User: The target is 5-carboxymethyl-2-hydroxymuconate isomerase from Robiginitomaculaceae: MPHIIVEHSKGIAKTLYIQRLLGHLHEAAMAMPALPTGGIRTRAQSFERYRVGDGVLGREFIYITVRIGQGREDATKREIGDVLFKVLTDFTKEHFDAGNPLSLGLELQEIKKDWTWKKNNIHDIIKGTSNG

The starting nanobody, numbered sequentially, is: QVQLVESGGGLVQAEGSLRLSCLVSGDSFNPYFMGWYRQAPGKQREFVARISIVDVIHYADSVRGRFTISKDNSKKTLYLQMGSLQPEDTAVYYCRLIYLGSYWGQGTQVTVSS

Co-folded model of the target and the binder:
Amino acid sequence: MPHIIVEHSKGIAKTLYIQRLLGHLHEAAMAMPALPTGGIRTRAQSFERYRVGDGVLGREFIYITVRIGQGREDATKREIGDVLFKVLTDFTKEHFDAGNPLSLGLELQEIKKDWTWKKNNIHDIIKGTSNG
Amino acid sequence: QVQLVESGGGLVQAEGSLRLSCLVSGDSFNPYFMGWYRQAPGKQREFVARISIVDVIHYADSVRGRFTISKDNSKKTLYLQMGSLQPEDTAVYYCRLIYLGSYWGQGTQVTVSS
Repeated sequence: MPHIIVEHSKGIAKTLYIQRLLGHLHEAAMAMPALPTGGIRTRAQSFERYRVGDGVLGREFIYITVRIGQGREDATKREIGDVLFKVLTDFTKEHFDAGNPLSLGLELQEIKKDWTWKKNNIHDIIKGTSNG
Repeated sequence: QVQLVESGGGLVQAEGSLRLSCLVSGDSFNPYFMGWYRQAPGKQREFVARISIVDVIHYADSVRGRFTISKDNSKKTLYLQMGSLQPEDTAVYYCRLIYLGSYWGQGTQVTVSS
């Protein structure tokens, strides 16, 4: 049951289309077998009130929290983090090239198997299609 | 900006081999995934193999042990070495690349005769 949670400053959404970032993250996640497609939840939260770094206005941030069930090997977790962070850095490349202040981050968290509850019919609905 | 051109398809006898190539043209980039899909007549397109930017490889069960995916970054080329080909491998094979969006090649026909 993978969660891809994008937290961002409201200011960055004036210049970047966050819904498109979610689309890219979701597409990359669907390409990783360790992230069962029917369980992927990709979403964003905008923060109206924030400060970044030295607190000067115009400093922006985007932070991704990836939450997955425990039990995957370290190499698999490393791939997930590396791929999804690369999506973020590629998506924002022009911001950095222009010298605009932006702070990016990603954290991977594991959910303990004994402390999660699920009911999901999306896996079954998808089985009738070959989306790889 | 990004174009994928497959080559190497053709007619081959059962138990034969083919090597597919996918040339990636366009600006310099590092895709998150490159892979192969195939579509037999009257069927949906299905996953065959993929390789990630960190060189993790996955195969569909139906081709594991017979097909080998590889890439050559200096030539910007993705390969699929297909061995022990059977008539059920007959399909149009498509190269796919994922990098801020999904990109597909035009496809190359592979026909395996008995």

Expert: All structures and binding outcomes here are computed predictions, not measurements.

User: What do F29I and V54Y do together?

Expert: The binder's Phe29, in CDR1, has no steady target contact, while Val54, in CDR2, rests against the target's Glu79. Predicted binding is improved, and this mutant becomes the incumbent. Ile29 also makes no lasting contact, but Tyr54 lies against the target's Asp82 and Val83. The larger ring probably covers more of that helix, though an indirect contribution from Ile29 is possible.

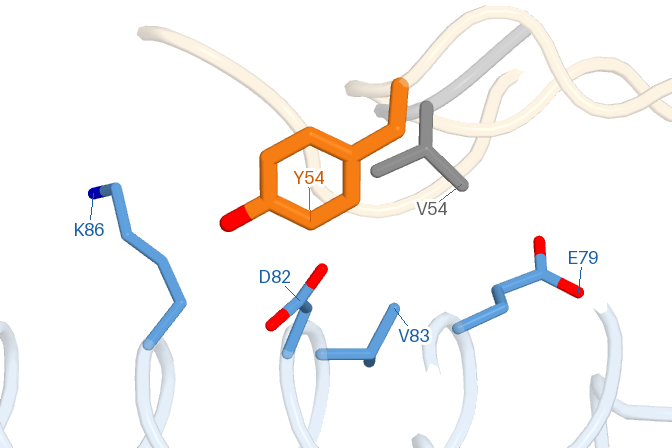
V54Y near the target's Glu79, Asp82, Val83 and Lys86, with the old side chain gray, the new one orange and target residues blue. In every panel, a dashed line is a polar contact in that particular model; a bond that most other predictions lack is treated as absent in the text.

User: What about Y32G with R96Y?

Expert: The binder's Tyr32 lies against the target's Lys86, Val87 and Asp90, hydrogen-bonding to the last. Arg96, in CDR3, forms a salt bridge with the target's Glu27. Predicted binding is greatly reduced, and no reliable pose emerges. Losing a packed ring and a charge pair probably strips support from both target helices.

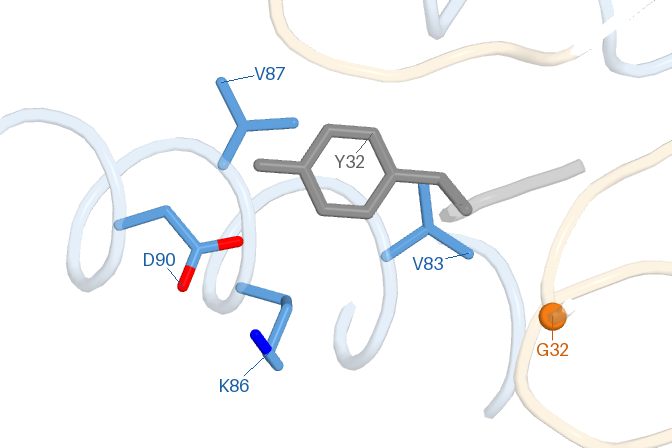
Y32G, overlaid on the incumbent's pose, with the target's Val83, Lys86, Val87 and Asp90.

User: And V56I with H58N?

Expert: In CDR2, Val56 touches the target's Glu79, and His58 touches Pro33 in a target loop. Predicted binding is essentially unchanged, so the incumbent stays. Ile56 and Asn58 keep the same partners, suggesting that these contacts tolerate some variation in shape.

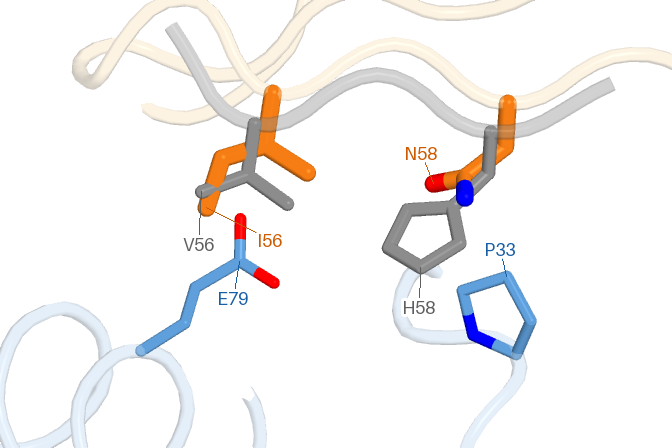
H58N and V56I with the target's Pro33 and Glu79.

User: How does S52H, Y54L and V56L fare?

Expert: The binder's Ser52 hydrogen-bonds to the target's Glu79, Val56 rests on that same glutamate, and Tyr54 covers Asp82 and Val83. The mutant's predicted binding is sharply reduced, and its placement is uncertain. Histidine may be too bulky for the serine's spot, but the other two mutations could also be responsible.

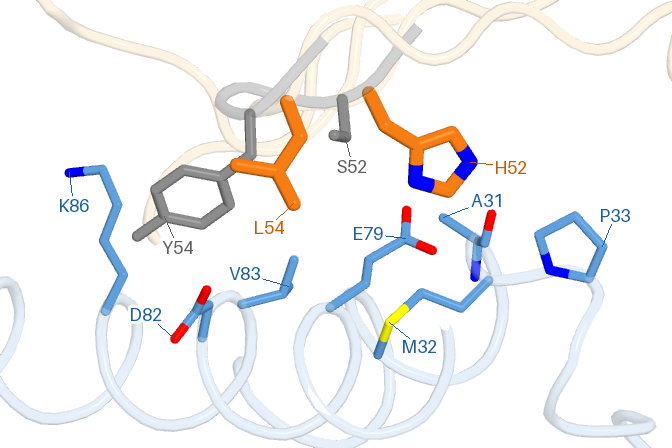
S52H and Y54L near the target's Pro33, Glu79, Asp82 and Val83.

User: What happens with F33Y, I53M and G101A?

Expert: The binder's Phe33 sits against the target's Ala31, Met32 and Val83. Ile53 touches Lys86, and Gly101, in CDR3, only grazes His24 and Glu27. Predicted binding is reduced by a wide margin. Yet Tyr33 keeps the ring's partners and adds a hydrogen bond to Glu79, Met53 still meets Lys86, and Ala101 brushes His24. Nearby CDR3 residues even gain contacts, so the contacts do not explain the loss.

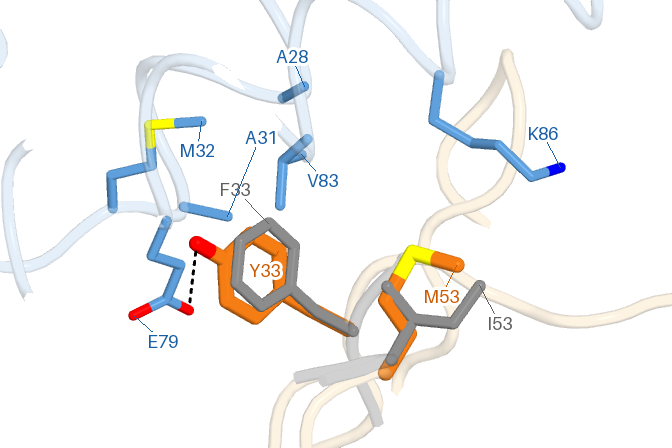
F33Y and I53M with the target's Ala31, Met32, Glu79, Val83 and Lys86.

User: Suppose CDR3 takes Y99W, G101V and S102N?

Expert: Tyr99 leans on the target's Asp90, Gly101 skims His24 and Glu27, and Ser102 hydrogen-bonds to Glu27 through both backbone and side chain. Here predicted binding is greatly reduced, with no dependable pose. Every replacement is larger, which may crowd the loop, and valine cannot adopt all the backbone shapes open to glycine.

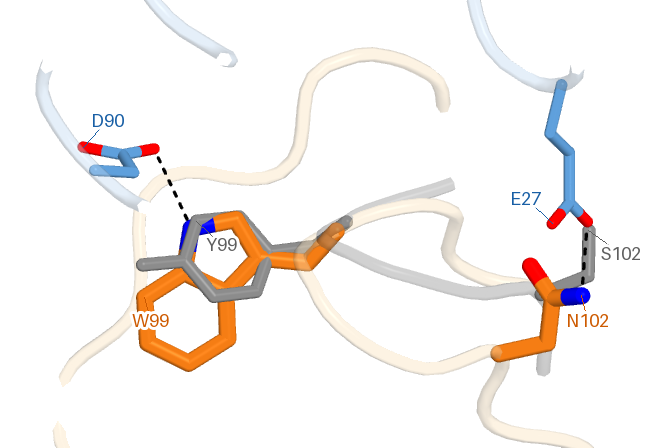
Y99W and S102N with the target's Glu27 and Asp90.

User: What if F33Y is paired with S52N?

Expert: The binder's Phe33 occupies the nonpolar patch of the target's Ala31, Met32 and Val83, and Ser52 bonds to Glu79. Predicted binding is heavily reduced, and the complex cannot be modelled with confidence. Both side chains grow near Glu79, so crowding is one possible cause.

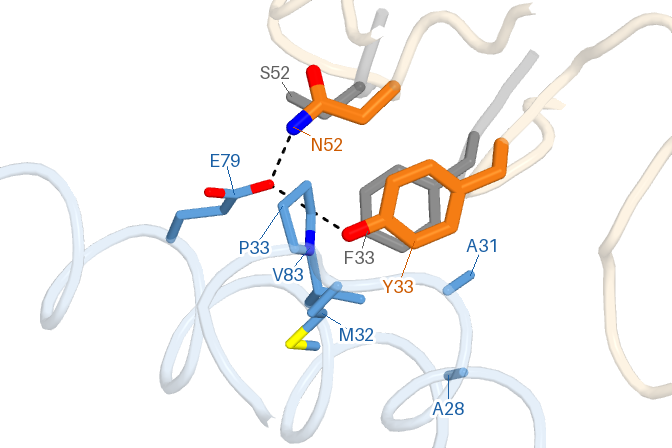
F33Y and S52N near the target's Ala31, Met32, Glu79 and Val83.

User: How about Y32I and H58I?

Expert: The binder's Tyr32 spans the target's Lys86, Val87 and Asp90, bonding to the aspartate, while His58 meets the target's Pro33. Predicted binding is reduced. Ile32 touches Val83, Lys86 and Val87 but no longer reaches Asp90. Ile58 stays on Pro33, and Ser52 loses its bond to Glu79. Nonpolar contact apparently fails to make up for the missing hydrogen bonds.

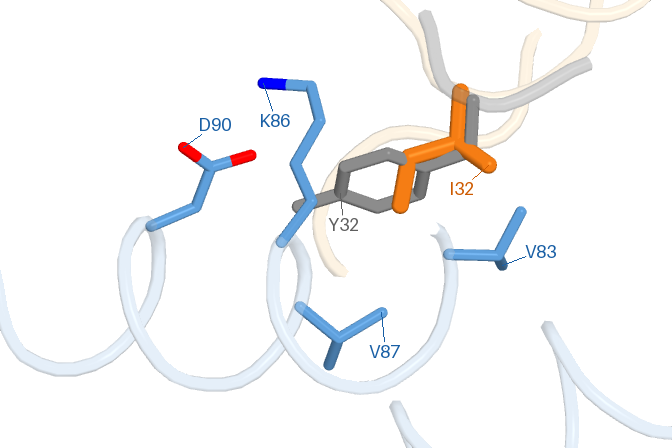
Y32I with the target's Val83, Lys86, Val87 and Asp90.

User: What comes of F33I, R96N and Y99H?

Expert: The binder's Phe33 covers the patch around the target's Ala31, Arg96 pairs with Glu27, and Tyr99 rests on Asp90. This leaves predicted binding much reduced, without a trustworthy pose. Asparagine cannot form the salt bridge, and the other two side chains shrink, so several supports probably weaken at once.

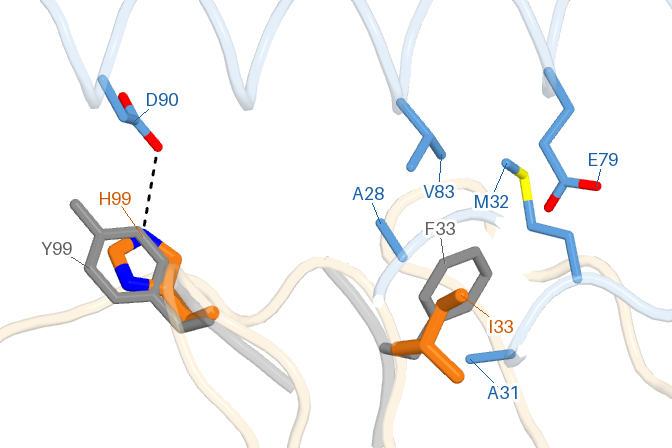
F33I and Y99H with the target's Ala31, Met32, Val83 and Asp90.

User: And I53L with H58Y?

Expert: The binder's Ile53 contacts the target's Lys86, and His58 contacts Pro33. With this pair, predicted binding is improved, and both mutations pass into the new incumbent. Leu53 stays on Lys86, while Tyr58 keeps Pro33 and adds a hydrogen bond to Glu79. Tyrosine seems long enough to link the target's loop and helix, although the leucine may contribute too.

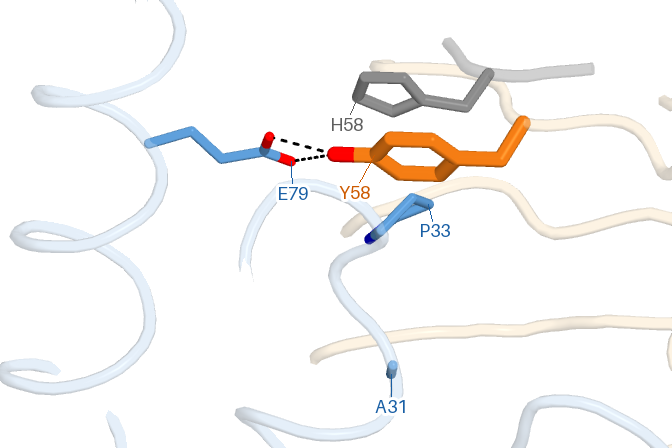
H58Y with the target's Ala31, Pro33 and Glu79.

User: What do Y54V and Y58H do?

Expert: They restore two starting residues. Tyr54 currently covers the target's Asp82 and Val83, and Tyr58 links Pro33 with Glu79. Predicted binding is reduced. Val54 returns to Glu79, and His58 touches only Pro33. The binder's Asn30 gains contact with Lys86, and Leu53 with Val83, but evidently not enough. This supports the value of the tyrosines as a pair.

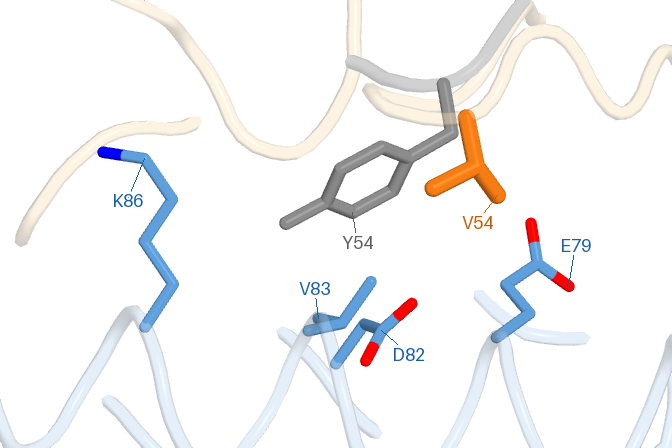
Y54V with the target's Glu79, Asp82, Val83 and Lys86.

User: What about two methionines, L53M and Y58M?

Expert: The binder's Leu53 rests on the target's Lys86, and Tyr58 lies on Pro33 while bonding to Glu79. Predicted binding is strongly reduced. The methionines keep Lys86 and Pro33, and the binder's Leu100 picks up Phe91, but the Glu79 bond disappears. That loss may not be the whole cause: both mutants carrying the flexible Met53 fare very poorly, though neither isolates it.

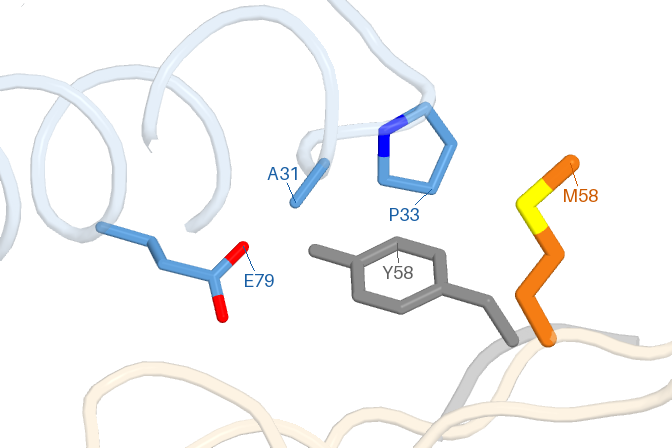
Y58M with the target's Ala31, Pro33 and Glu79.

User: How do F33W and R96H turn out?

Expert: In the incumbent, Phe33 fits against the target's Ala28, Ala31, Met32 and Val83, and Arg96 makes the Glu27 salt bridge. Predicted binding is drastically reduced. Trp33 retains only Ala31 and Met32, and His96 has no steady partner, despite small gains elsewhere. The indole probably fits the patch badly, while histidine is shorter than arginine and mostly uncharged.

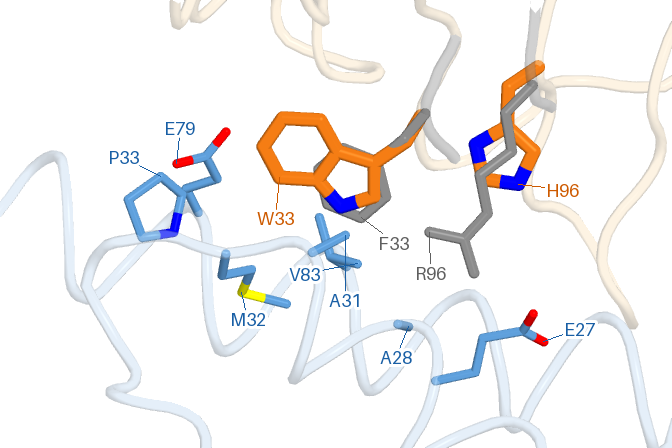
F33W and R96H near the target's Glu27, Ala28, Ala31, Met32 and Val83.

User: And the combination of Y54V, Y58N and I98L?

Expert: The binder's Tyr54 lies on the target's Asp82 and Val83, Tyr58 on Pro33 and Glu79, and Ile98, in CDR3, on Glu27. Again predicted binding is reduced. Val54 touches Glu79 and Asp82, and Asn58 keeps only Pro33. Leu98 adds Ala28, which the binder's Phe33 loses, and Gly101 gives up a backbone bond to His24. A few new contacts form elsewhere, but losing both tyrosines plausibly outweighs them.

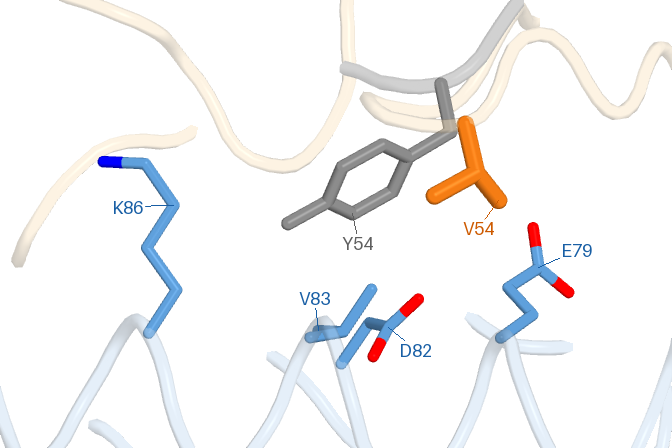
Y54V shown beside the target's Glu79, Asp82, Val83 and Lys86.

User: What if the rings are swapped, with Y32F, Y58H and Y99W?

Expert: The binder's Tyr32 and Tyr58 hydrogen-bond to the target's Asp90 and Glu79 respectively, and Tyr99 rests against Asp90. For this mutant, predicted binding is greatly reduced. Phe32 and His58 preserve the packing but lose those bonds, while Trp99 trades packing on Asp90 for a hydrogen bond. The tyrosine hydroxyls likely matter, though the bulkier tryptophan may share the blame.

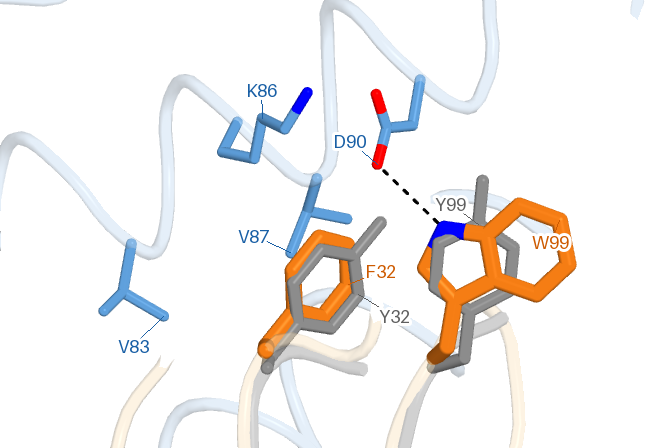
Y32F and Y99W with the target's Val83, Lys86, Val87 and Asp90.

User: What about N30Q, D55G and V56T?

Expert: The binder's Asn30, in CDR1, and Asp55, in CDR2, have no steady target contact, while Val56 touches the target's Glu79. Predicted binding is improved, making this mutant the incumbent. The longer Gln30 reaches Lys86, and Leu100 touches Phe91. Thr56, similar in shape to valine, keeps the packing and adds a hydrogen bond to Glu79. Gly55 makes no steady contact, but may ease the turn or remove repulsion near the target's acidic residues. Any of the three mutations could contribute.

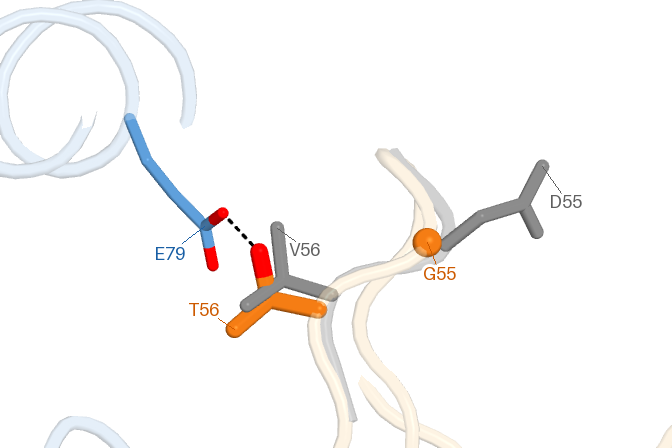
V56T and D55G with the target's Glu79.

User: And L100R with G101S?

Expert: The binder's Leu100 nestles against the target's His24, Asp90 and Phe91, and the backbone of Gly101 bonds to His24. Predicted binding is markedly reduced. Arg100 keeps His24 and bonds to the backbone of Asp90, but leaves Phe91. Ser101 loses the His24 bond and merely brushes Glu27, with which Ile98 loses contact. A long, charged side chain probably suits this partly aromatic site poorly, and serine may distort the loop.

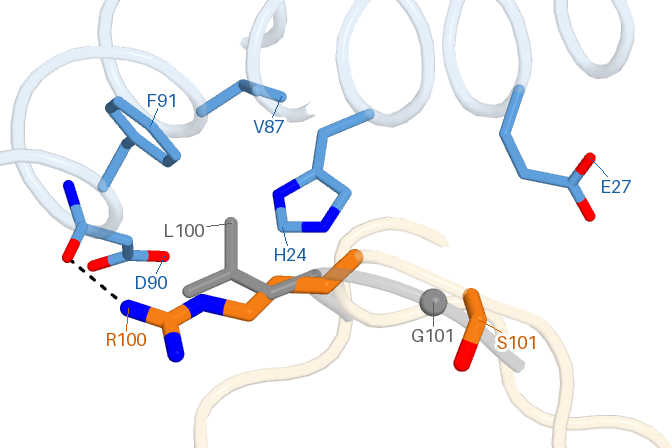
L100R and G101S with the target's His24, Glu27, Asp90 and Phe91.

User: Which design is best overall?

Expert: The incumbent carrying F29I, N30Q, I53L, V54Y, D55G, V56T and H58Y. Its predicted binding is greatly improved over the start, and its interface is modelled with confidence.

Its sequence is: QVQLVESGGGLVQAEGSLRLSCLVSGDSIQPYFMGWYRQAPGKQREFVARISLYGTIYYADSVRGRFTISKDNSKKTLYLQMGSLQPEDTAVYYCRLIYLGSYWGQGTQVTVSS

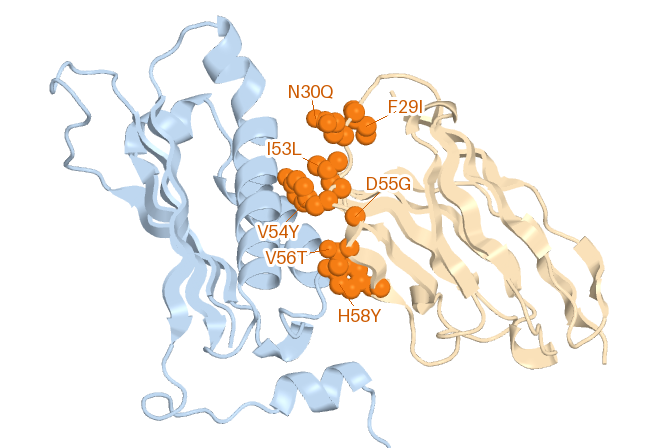
The final complex, with the target pale blue, the binder pale orange and side chains that differ from the start as orange spheres.

User: What does this target want from a binder?

Expert: The predictions favor hydroxyl groups facing its acidic residues: the binder's Ser52, Thr56 and Tyr58 around the target's Glu79, and Tyr32 at Asp90. The target's Glu27 suits the long, positive Arg96, supported by Ser102 and Ile98.

For packing, they favor the binder's Phe33 on the nonpolar patch of Ala28, Ala31, Met32 and Val83, with Arg50, never varied, bonding to the backbone of Ala31. Tyr54 covers Asp82 and Val83, Leu53 and Gln30 meet Lys86, and Tyr99 rests on Asp90. Leu100 fits against His24 and Phe91, followed by a compact Gly101.

They disfavor replacing the binder's Tyr32, Phe33, Arg96 or Tyr99, enlarging Ser52 or Gly101, and placing methionine at 53 or a charge at 100. Because the mutations come in groups, these warnings are inferences. The modelled gains come from keeping that core and refining CDR2 and part of CDR1 around it.